# A nanobody against a bacterial serine aminopeptidase domain

The target is a bacterial protein containing a serine aminopeptidase S33 domain, and the sequence here may represent just one domain of it. The site combines helices and loops, with aromatic, aliphatic and polar side chains. The binder is a 113-residue nanobody.

Target sequence: MGIVHEVCDQIAPALWVYAEDREQASHKGAVFFYHGLGSAKEQSLKELESLAAHGFLAIGIDNRGHGARRYADFEARFSGENPDFGSELIAAVRATAAELPHLIDAYLAEGWIQPEKLGLVGVSMGGYIAYAAILAEPRLKAVSVILGSPYWRESPAESPAHRPERFFPCALLSQNAGQDQAVPAQFARDFHQALQTYYAQAPERLAYFEYPESGHFMREEDWDLCWQRSISWFENNL

Starting nanobody: DVQLQASGGGSVQAGGSLRLSCVASQNVNSFIVMGWYRQVPGSQRERVALIYFPFTEYAGSVEGRFTISRDNAKNSIYLQMNNLKPEDSAVYYCRARKDSVYWGQGTQVTVSS

The two are predicted to dock like this:
Amino acid sequence: MGIVHEVCDQIAPALWVYAEDREQASHKGAVFFYHGLGSAKEQSLKELESLAAHGFLAIGIDNRGHGARRYADFEARFSGENPDFGSELIAAVRATAAELPHLIDAYLAEGWIQPEKLGLVGVSMGGYIAYAAILAEPRLKAVSVILGSPYWRESPAESPAHRPERFFPCALLSQNAGQDQAVPAQFARDFHQALQTYYAQAPERLAYFEYPESGHFMREEDWDLCWQRSISWFENNL
Amino acid sequence: DVQLQASGGGSVQAGGSLRLSCVASQNVNSFIVMGWYRQVPGSQRERVALIYFPFTEYAGSVEGRFTISRDNAKNSIYLQMNNLKPEDSAVYYCRARKDSVYWGQGTQVTVSS
Repeated sequence: MGIVHEVCDQIAPALWVYAEDREQASHKGAVFFYHGLGSAKEQSLKELESLAAHGFLAIGIDNRGHGARRYADFEARFSGENPDFGSELIAAVRATAAELPHLIDAYLAEGWIQPEKLGLVGVSMGGYIAYAAILAEPRLKAVSVILGSPYWRESPAESPAHRPERFFPCALLSQNAGQDQAVPAQFARDFHQALQTYYAQAPERLAYFEYPESGHFMREEDWDLCWQRSISWFENNL
Repeated sequence: DVQLQASGGGSVQAGGSLRLSCVASQNVNSFIVMGWYRQVPGSQRERVALIYFPFTEYAGSVEGRFTISRDNAKNSIYLQMNNLKPEDSAVYYCRARKDSVYWGQGTQVTVSS
């Protein structure tokens, strides 16, 4: 069974990965993948191919200002010497999440994806995008957030963490690293505790795991388990 | 194409200090993460220190003794190694990740008791 790669540039630059039959994959589920800061959709190919090998239509998206749409001033904008680094990051997170409903509308209009079969996984910056995407796009059925935070230090009042009532019924998995200094696990951990009341009628749609020995660049065995849990999440909820 | 040039190794008595340098052919803040790895004969390379602005991470065996830093103007990262121990003896490699993983040539550090 062969793996197919296909480029689509409607709304956002996208890399589609699926096993042979795109239509069959879309009926199992379309899974959007958002990468970390400084990366691009092509650098997630191992993960996209893993999703495809499990029968999903994997859709890797270039975040705003990344990949095929990289900002001309990317290095200056996302430099530690830029006092606006944090606000620039959150602006790109917000812009990327806000475009998802339009992307889904365009794909649905073409018949390329199926309603009720929409998943999303995001890593690091993509994890911030993933939480924001749940608020922006109620059609998401299952989301896996890896090394993300629902709290925005630069815009606390606008953070997804301040809207816990808006997450159910999306099946939400969050996974964080206990030694992560870039994205402290505490914010996702505390948010998942707050979400428990809102998920009381379907507690199986909410899950949190923490890897106490990993930093932001996870140990290989922890990443492998984290990724397997994300695959299982989509298998169980799409 | 990315090239990484590591230097600064040498021989030193236990308790001494060395400073490793790695000069990149591209702007160092264009990489997702850079770091130092080390290898003794017959072992796999092990991670020593990572820098991914504004954060750093260290192996437990070197924390408090080694400091990784970055100088954007010189397109360089550094590893300041203080209070060196014989078990720190190894070939040290600079590593950078962007679209691929890139390695520098090794520089030998030898710590004598």

All structures and outcomes here come from computation, and none is measured. Residues are numbered sequentially along each chain, without an antibody numbering scheme. Every mutation is in the binder, and each round is compared with the parent sequence, the best design up to that point.

At the start, the binder's I32, V33, L50 and Y52 gather around target F217. Its F53 lies against target S79 and G80, and its E57 hydrogen-bonds to the backbone of target H216.

## CDR2 and its neighboring loops

Round 1. What do V33R in CDR1 and D99E in CDR3 do?

Prediction: The variant scores far below the parent sequence. V33 rests on target F217 and D99 grazes target Q43, but the variant cannot be placed reliably, so its contacts are unknown. A long, charged arginine may fit poorly in the valine's space, though D99E could contribute.

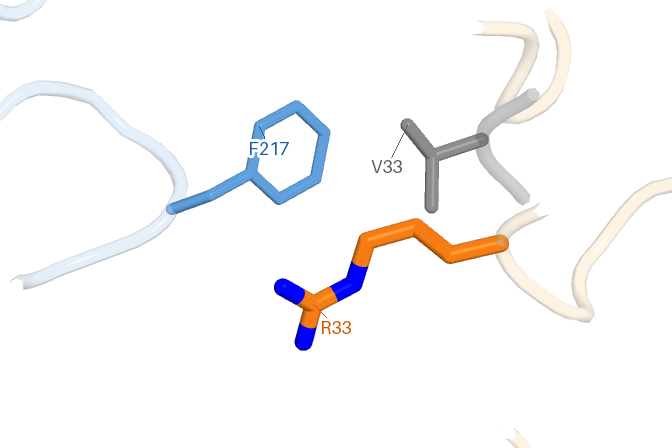
V33R beside target F217, with the old side chain in gray, the new one in orange and target residues in blue. Here and below, any dashes link polar atoms that lie close in one sampled model; the text goes by what most predictions agree on, which may be fewer bonds.

Round 2. How does V33G fare together with Y52F and P54G in CDR2?

Prediction: This design is far superior by the score and becomes the parent sequence. The binder shifts position. F52 keeps the tyrosine's contacts with target H216 and F217 and adds A182. G33 only brushes target F217, while G54 comes near target G80 and F85, where the proline has no lasting contact.

Nearby, binder F53 leaves target G80 for L37, binder F55 trades target Q181 for F85, and binder E57 gains a hydrogen bond to the target Q181 backbone. The glycines may give the loops room to settle against hydrophobic surface, but this round cannot separate the three mutations.

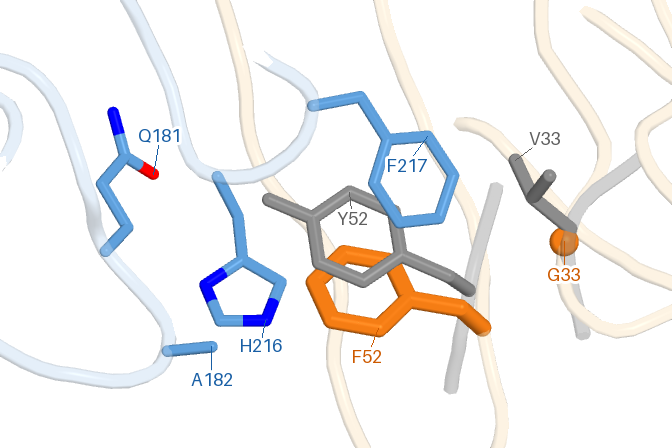
Y52F and V33G with target Q181, A182, H216 and F217.

Round 3. What follows from F52L and F53Y, side by side in CDR2?

Prediction: The pair is much less likely to bind, by the model. L52 retains target H216 but loses A182 and F217, while Y53 keeps target L37 and F85 and adds F78. Leucine seems too small to span the surface the ring covers, and the new hydroxyl at 53 may carry its own cost.

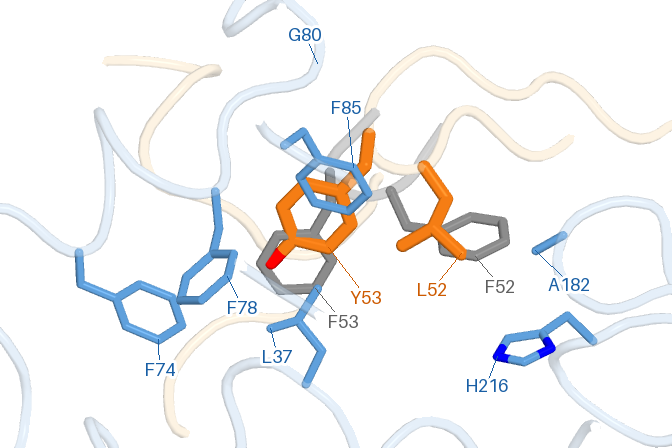
F53Y and F52L among target L37, F78, F85, A182 and H216.

Round 4. What about F53S and F55W in the same loop?

Prediction: The result falls far below the parent sequence in score. Both phenylalanines lie against target F85, with F53 also on target L37 and F55 on target A182. The variant has no dependable binding position. Serine gives up a hydrophobic ring and tryptophan demands more room, and either could be responsible.

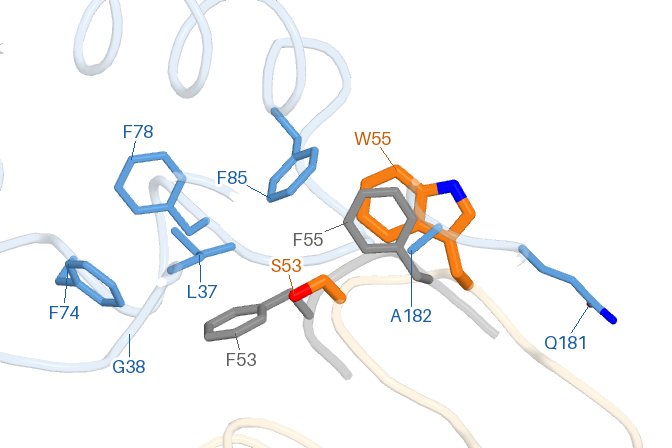
F53S and F55W near target L37, F78, F85 and A182.

## The loops facing the target's helices and F217

Round 5. How do F55Y in CDR2 and R97E in CDR3 compare with the parent sequence?

Prediction: They score above it, and both are carried forward. Y55 preserves the ring's contacts with target F85 and A182. R97 has no stable partner, whereas E97 lies against target F217, and binder I32 regains a contact with that ring lost in round 2. Fuller coverage of F217 may explain the gain, although neither mutation is tested alone.

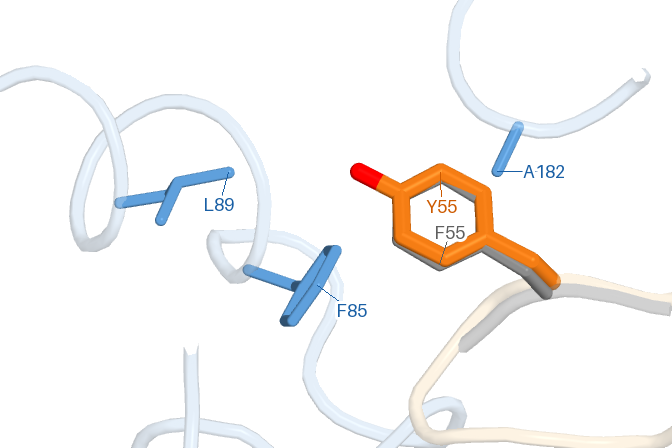
F55Y with target F85, L89 and A182.

Round 6. What happens with N29M, T56S and K98S, one in each CDR?

Prediction: The combination is inferior by the score. M29 turns a light touch on target E75 into packing, and S56 skims target Q181 as the threonine does. S98 loses the lysine's faint contact with target Q43. These small changes do not clearly explain the decline.

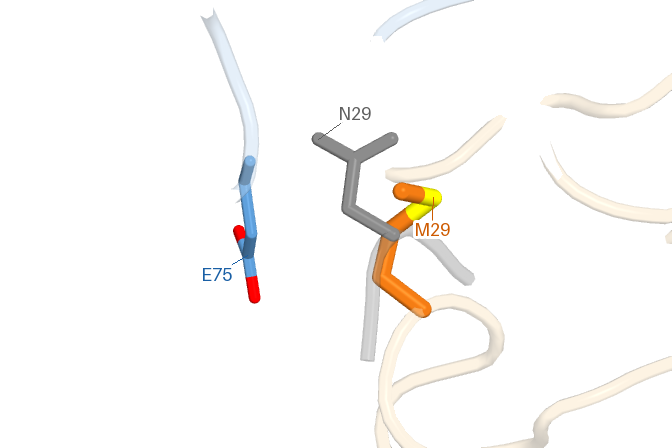
N29M beside target E75.

Round 7. And if N29M comes with F53Y and the CDR3 mutation R95K?

Prediction: By the model, this variant is less likely to bind. M29 now lies on target S79, and Y53 adds target F78 to L37 and F85. K95 loses the arginine's slight contact with target F217. That loss, or a hydroxyl in hydrophobic surroundings, may outweigh the added packing.

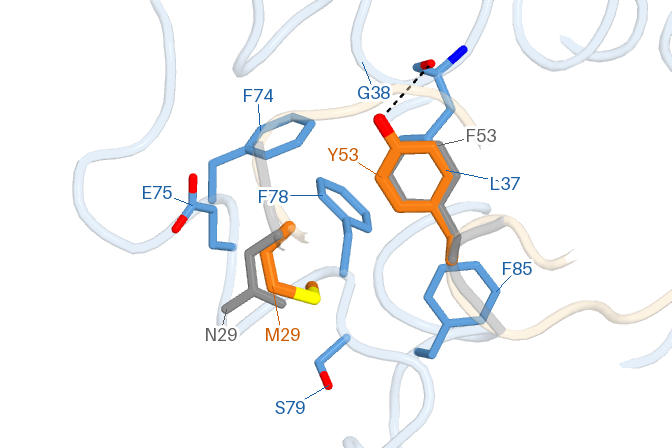
F53Y and N29M with target L37, E75, F78, S79 and F85.

Round 8. What is the effect of G33V and G54P, which restore the starting residues?

Prediction: The design scores far below the parent sequence. V33 presses on target F217 again, but P54 loses the glycine's light contacts with target G80 and F85. Binder Y55 moves from target F85 to Q181, and binder E57 loses its hydrogen bond to the target Q181 backbone, partly undoing the rearrangement of round 2. Since F52 is still present, at least one glycine appears to matter, perhaps by letting CDR2 seat itself.

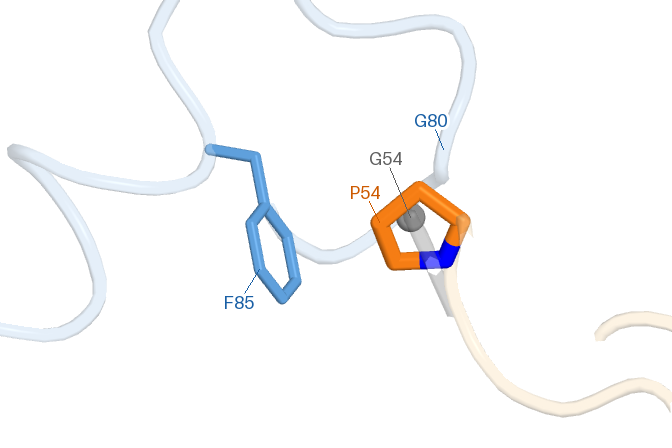
G54P near target G80 and F85.

Round 9. How do N29L, F53Y and T56S perform together?

Prediction: They are far inferior by the score. L29 lies against target E75, and S56 still just reaches target Q181. Y53 adds packing on target F78 and hydrogen bonds to the backbone of target L37 and G38. The contacts do not account for the drop, a reminder that new hydrogen bonds need not repay the cost of taking polar groups out of water.

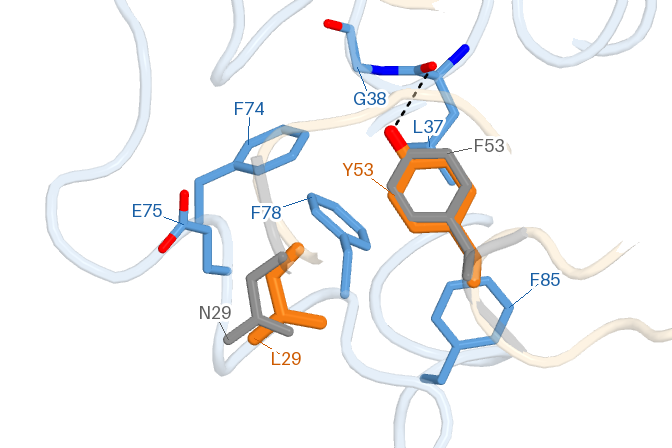
F53Y and N29L with target L37, G38, E75, F78 and F85.

## Around target Q181, G38 and S39

Round 10. What comes of Y58L in CDR2 and D99G in CDR3?

Prediction: Binding is less likely, by the model. L58 keeps the hydrogen bond to target Q181, as expected for a bond made by the binder's backbone. G99 remains as marginal to target Q43 as the aspartate. With contacts unchanged, the cause is unclear and may lie in loop shape.

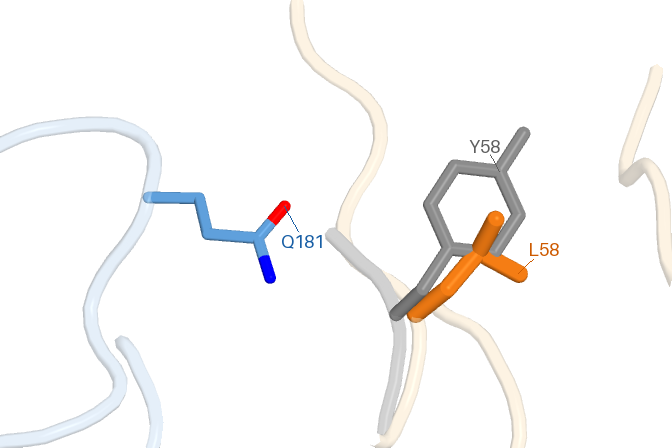
Y58L beside target Q181.

Round 11. How does the binder respond to tyrosines in CDR1 and CDR2, I32Y and F53Y?

Prediction: It scores far below the parent sequence. I32 bridges target S39 and F217, whereas Y32 sits on target G38 and S39 and misses F217. Y53 keeps target L37 and F85. The bulkier residue at 32 may fit poorly, but F53Y also appears in three earlier losing variants and could share the blame.

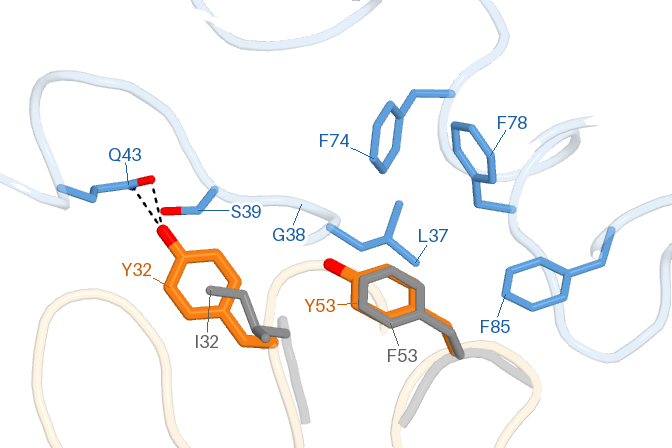
F53Y and I32Y with target L37, G38, S39 and F85.

Round 12. What does F52Y do alongside E97Q and S100K in CDR3?

Prediction: This set is inferior by the score. Y52 meets the same target residues as the phenylalanine: A182, H216 and F217. Q97 has a weaker contact with target F217 than the glutamate, and position 100 stays clear of the target with either residue. The restored hydroxyl, the looser contact or the more positive CDR3 could each play a part.

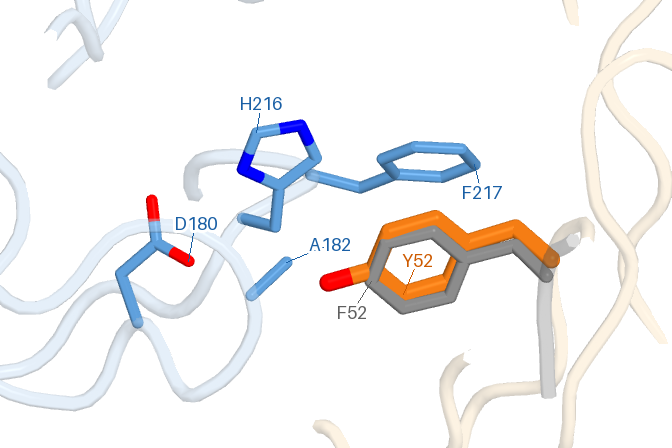
F52Y with target D180, A182, H216 and F217.

Round 13. Where do F53N and Y58W, both in CDR2, leave the design?

Prediction: It becomes much less likely to bind, by the model. N53 still meets target L37 but loses F85, and W58 lacks the backbone hydrogen bond to target Q181. A small amide probably cannot replace a ring on this hydrophobic patch, while tryptophan may displace the backbone at 58.

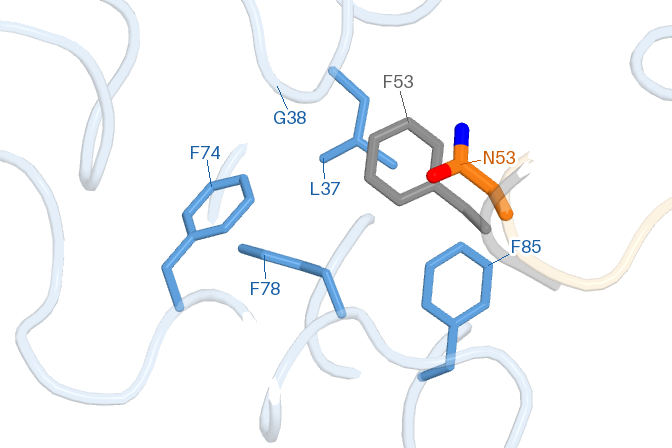
F53N among target L37, G38, F74, F78 and F85.

Round 14. What is the result of I32H in CDR1 with E57N in CDR2?

Prediction: The score is far below that of the parent sequence. The variant's position on the target is too uncertain to read contacts from. In the parent sequence, I32 touches target S39 and F217, and E57 hydrogen-bonds to the backbone of target Q181 and H216, despite the like charge of nearby target D180. Asparagine removes that repulsion but may be too short for those bonds, and histidine may suit the isoleucine's place poorly.

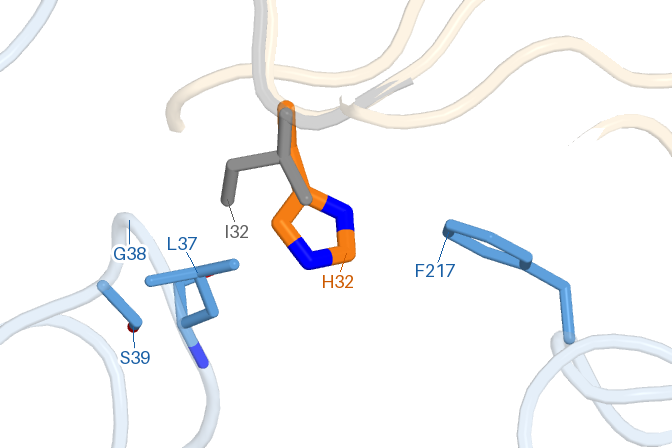
I32H, with the variant laid onto the earlier design's pose, near target L37, G38, S39 and F217.

## CDR3 and the aromatic contacts

Round 15. What do E97I and D99N, which remove two CDR3 charges, accomplish?

Prediction: The variant scores about level with the parent sequence, which is retained. I97 lies on target F217 as the glutamate does, and N99 stays at the fringe of target Q43. This suggests that contact at 97 counts for more than negative charge.

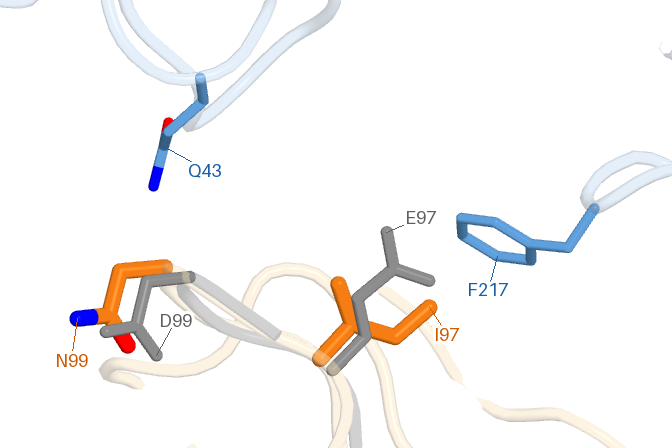
E97I and D99N with target F217 and Q43.

Round 16. How do N29S in CDR1 and R95F in CDR3 fare?

Prediction: Together they are superior by the score and form the new parent sequence. S29 hydrogen-bonds to target E75, which the asparagine only skims. F95 packs against target F217, which the arginine hardly reaches. A hydroxyl suits a carboxylate and one aromatic ring suits another, so both may help.

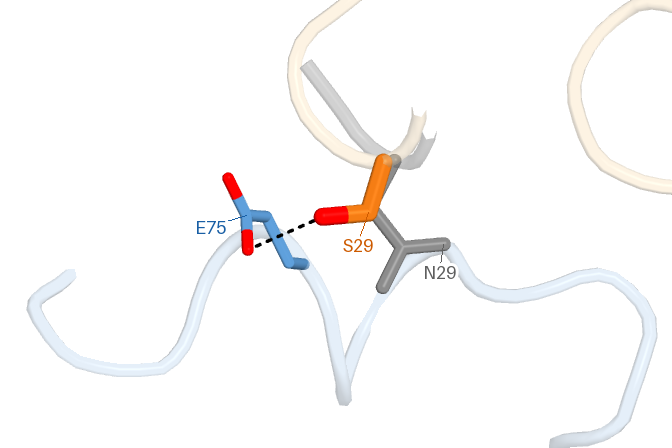
N29S beside target E75.

Round 17. What happens with F52H and F53I in CDR2?

Prediction: The model makes this design far less likely to bind. In the parent sequence, F52 covers target A182, H216 and F217, and F53 covers target L37, F78 and F85. No reliable placement emerges for the variant. Histidine is more polar and isoleucine lacks a flat face, so either may disrupt the packing.

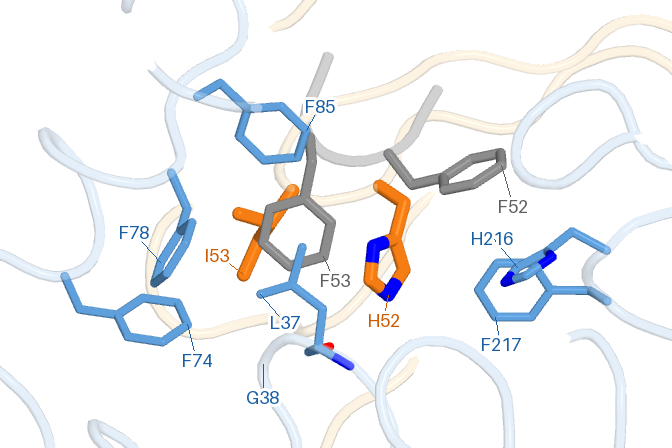
F53I and F52H with target L37, F78, F85, H216 and F217.

## The whole interface

The best design comes from round 16 and carries N29S, V33G, Y52F, P54G, F55Y, R95F and R97E. It scores far above the starting nanobody, and its interface is predicted with confidence.

Final nanobody: DVQLQASGGGSVQAGGSLRLSCVASQNVSSFIGMGWYRQVPGSQRERVALIFFGYTEYAGSVEGRFTISRDNAKNSIYLQMNNLKPEDSAVYYCFAEKDSVYWGQGTQVTVSS

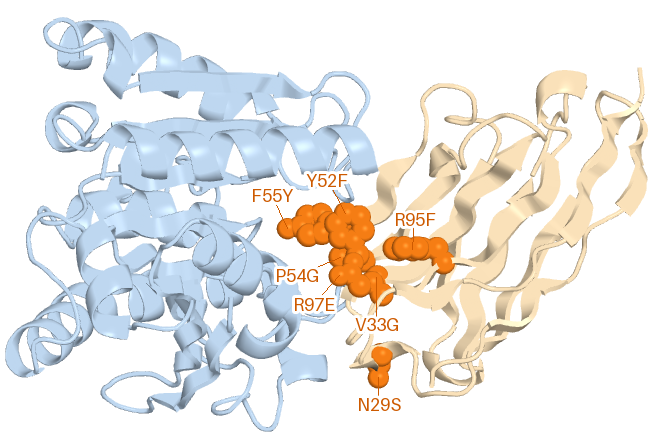
The final complex, with the target in pale blue, the binder in pale orange and side chains that differ from the start as orange spheres.

The predictions favor a binder that covers two hydrophobic areas. Around target F217, they favor phenylalanine at binder positions 52 and 95, supported by L50 and a residue at 97 that reaches the ring, such as glutamate or isoleucine. On target L37, F78 and F85, they favor phenylalanine at 53, with binder Y55 spanning target F85 and A182. Keeping both glycines, at 33 and 54, appears to help these rings settle, and binder I32 fits against target G38 and S39.

Polar contacts complete the modelled interface. Binder E57 bonds to the backbone of target Q181 and H216, S29 to target E75, and framework R47 to target Q179. The binder backbone at Y58 and K98 bonds to target Q181 and Q43, respectively.

The predictions disfavor variants that replace F52 or F53, even with tyrosine, as well as those that restore V33 and P54, shorten E57, swap Y58, or put a ring at 32 or a long hydrophobic residue at 29. Because the mutations always come in groups, these preferences are inferences about combinations, and extra contacts alone do not guarantee better predicted binding.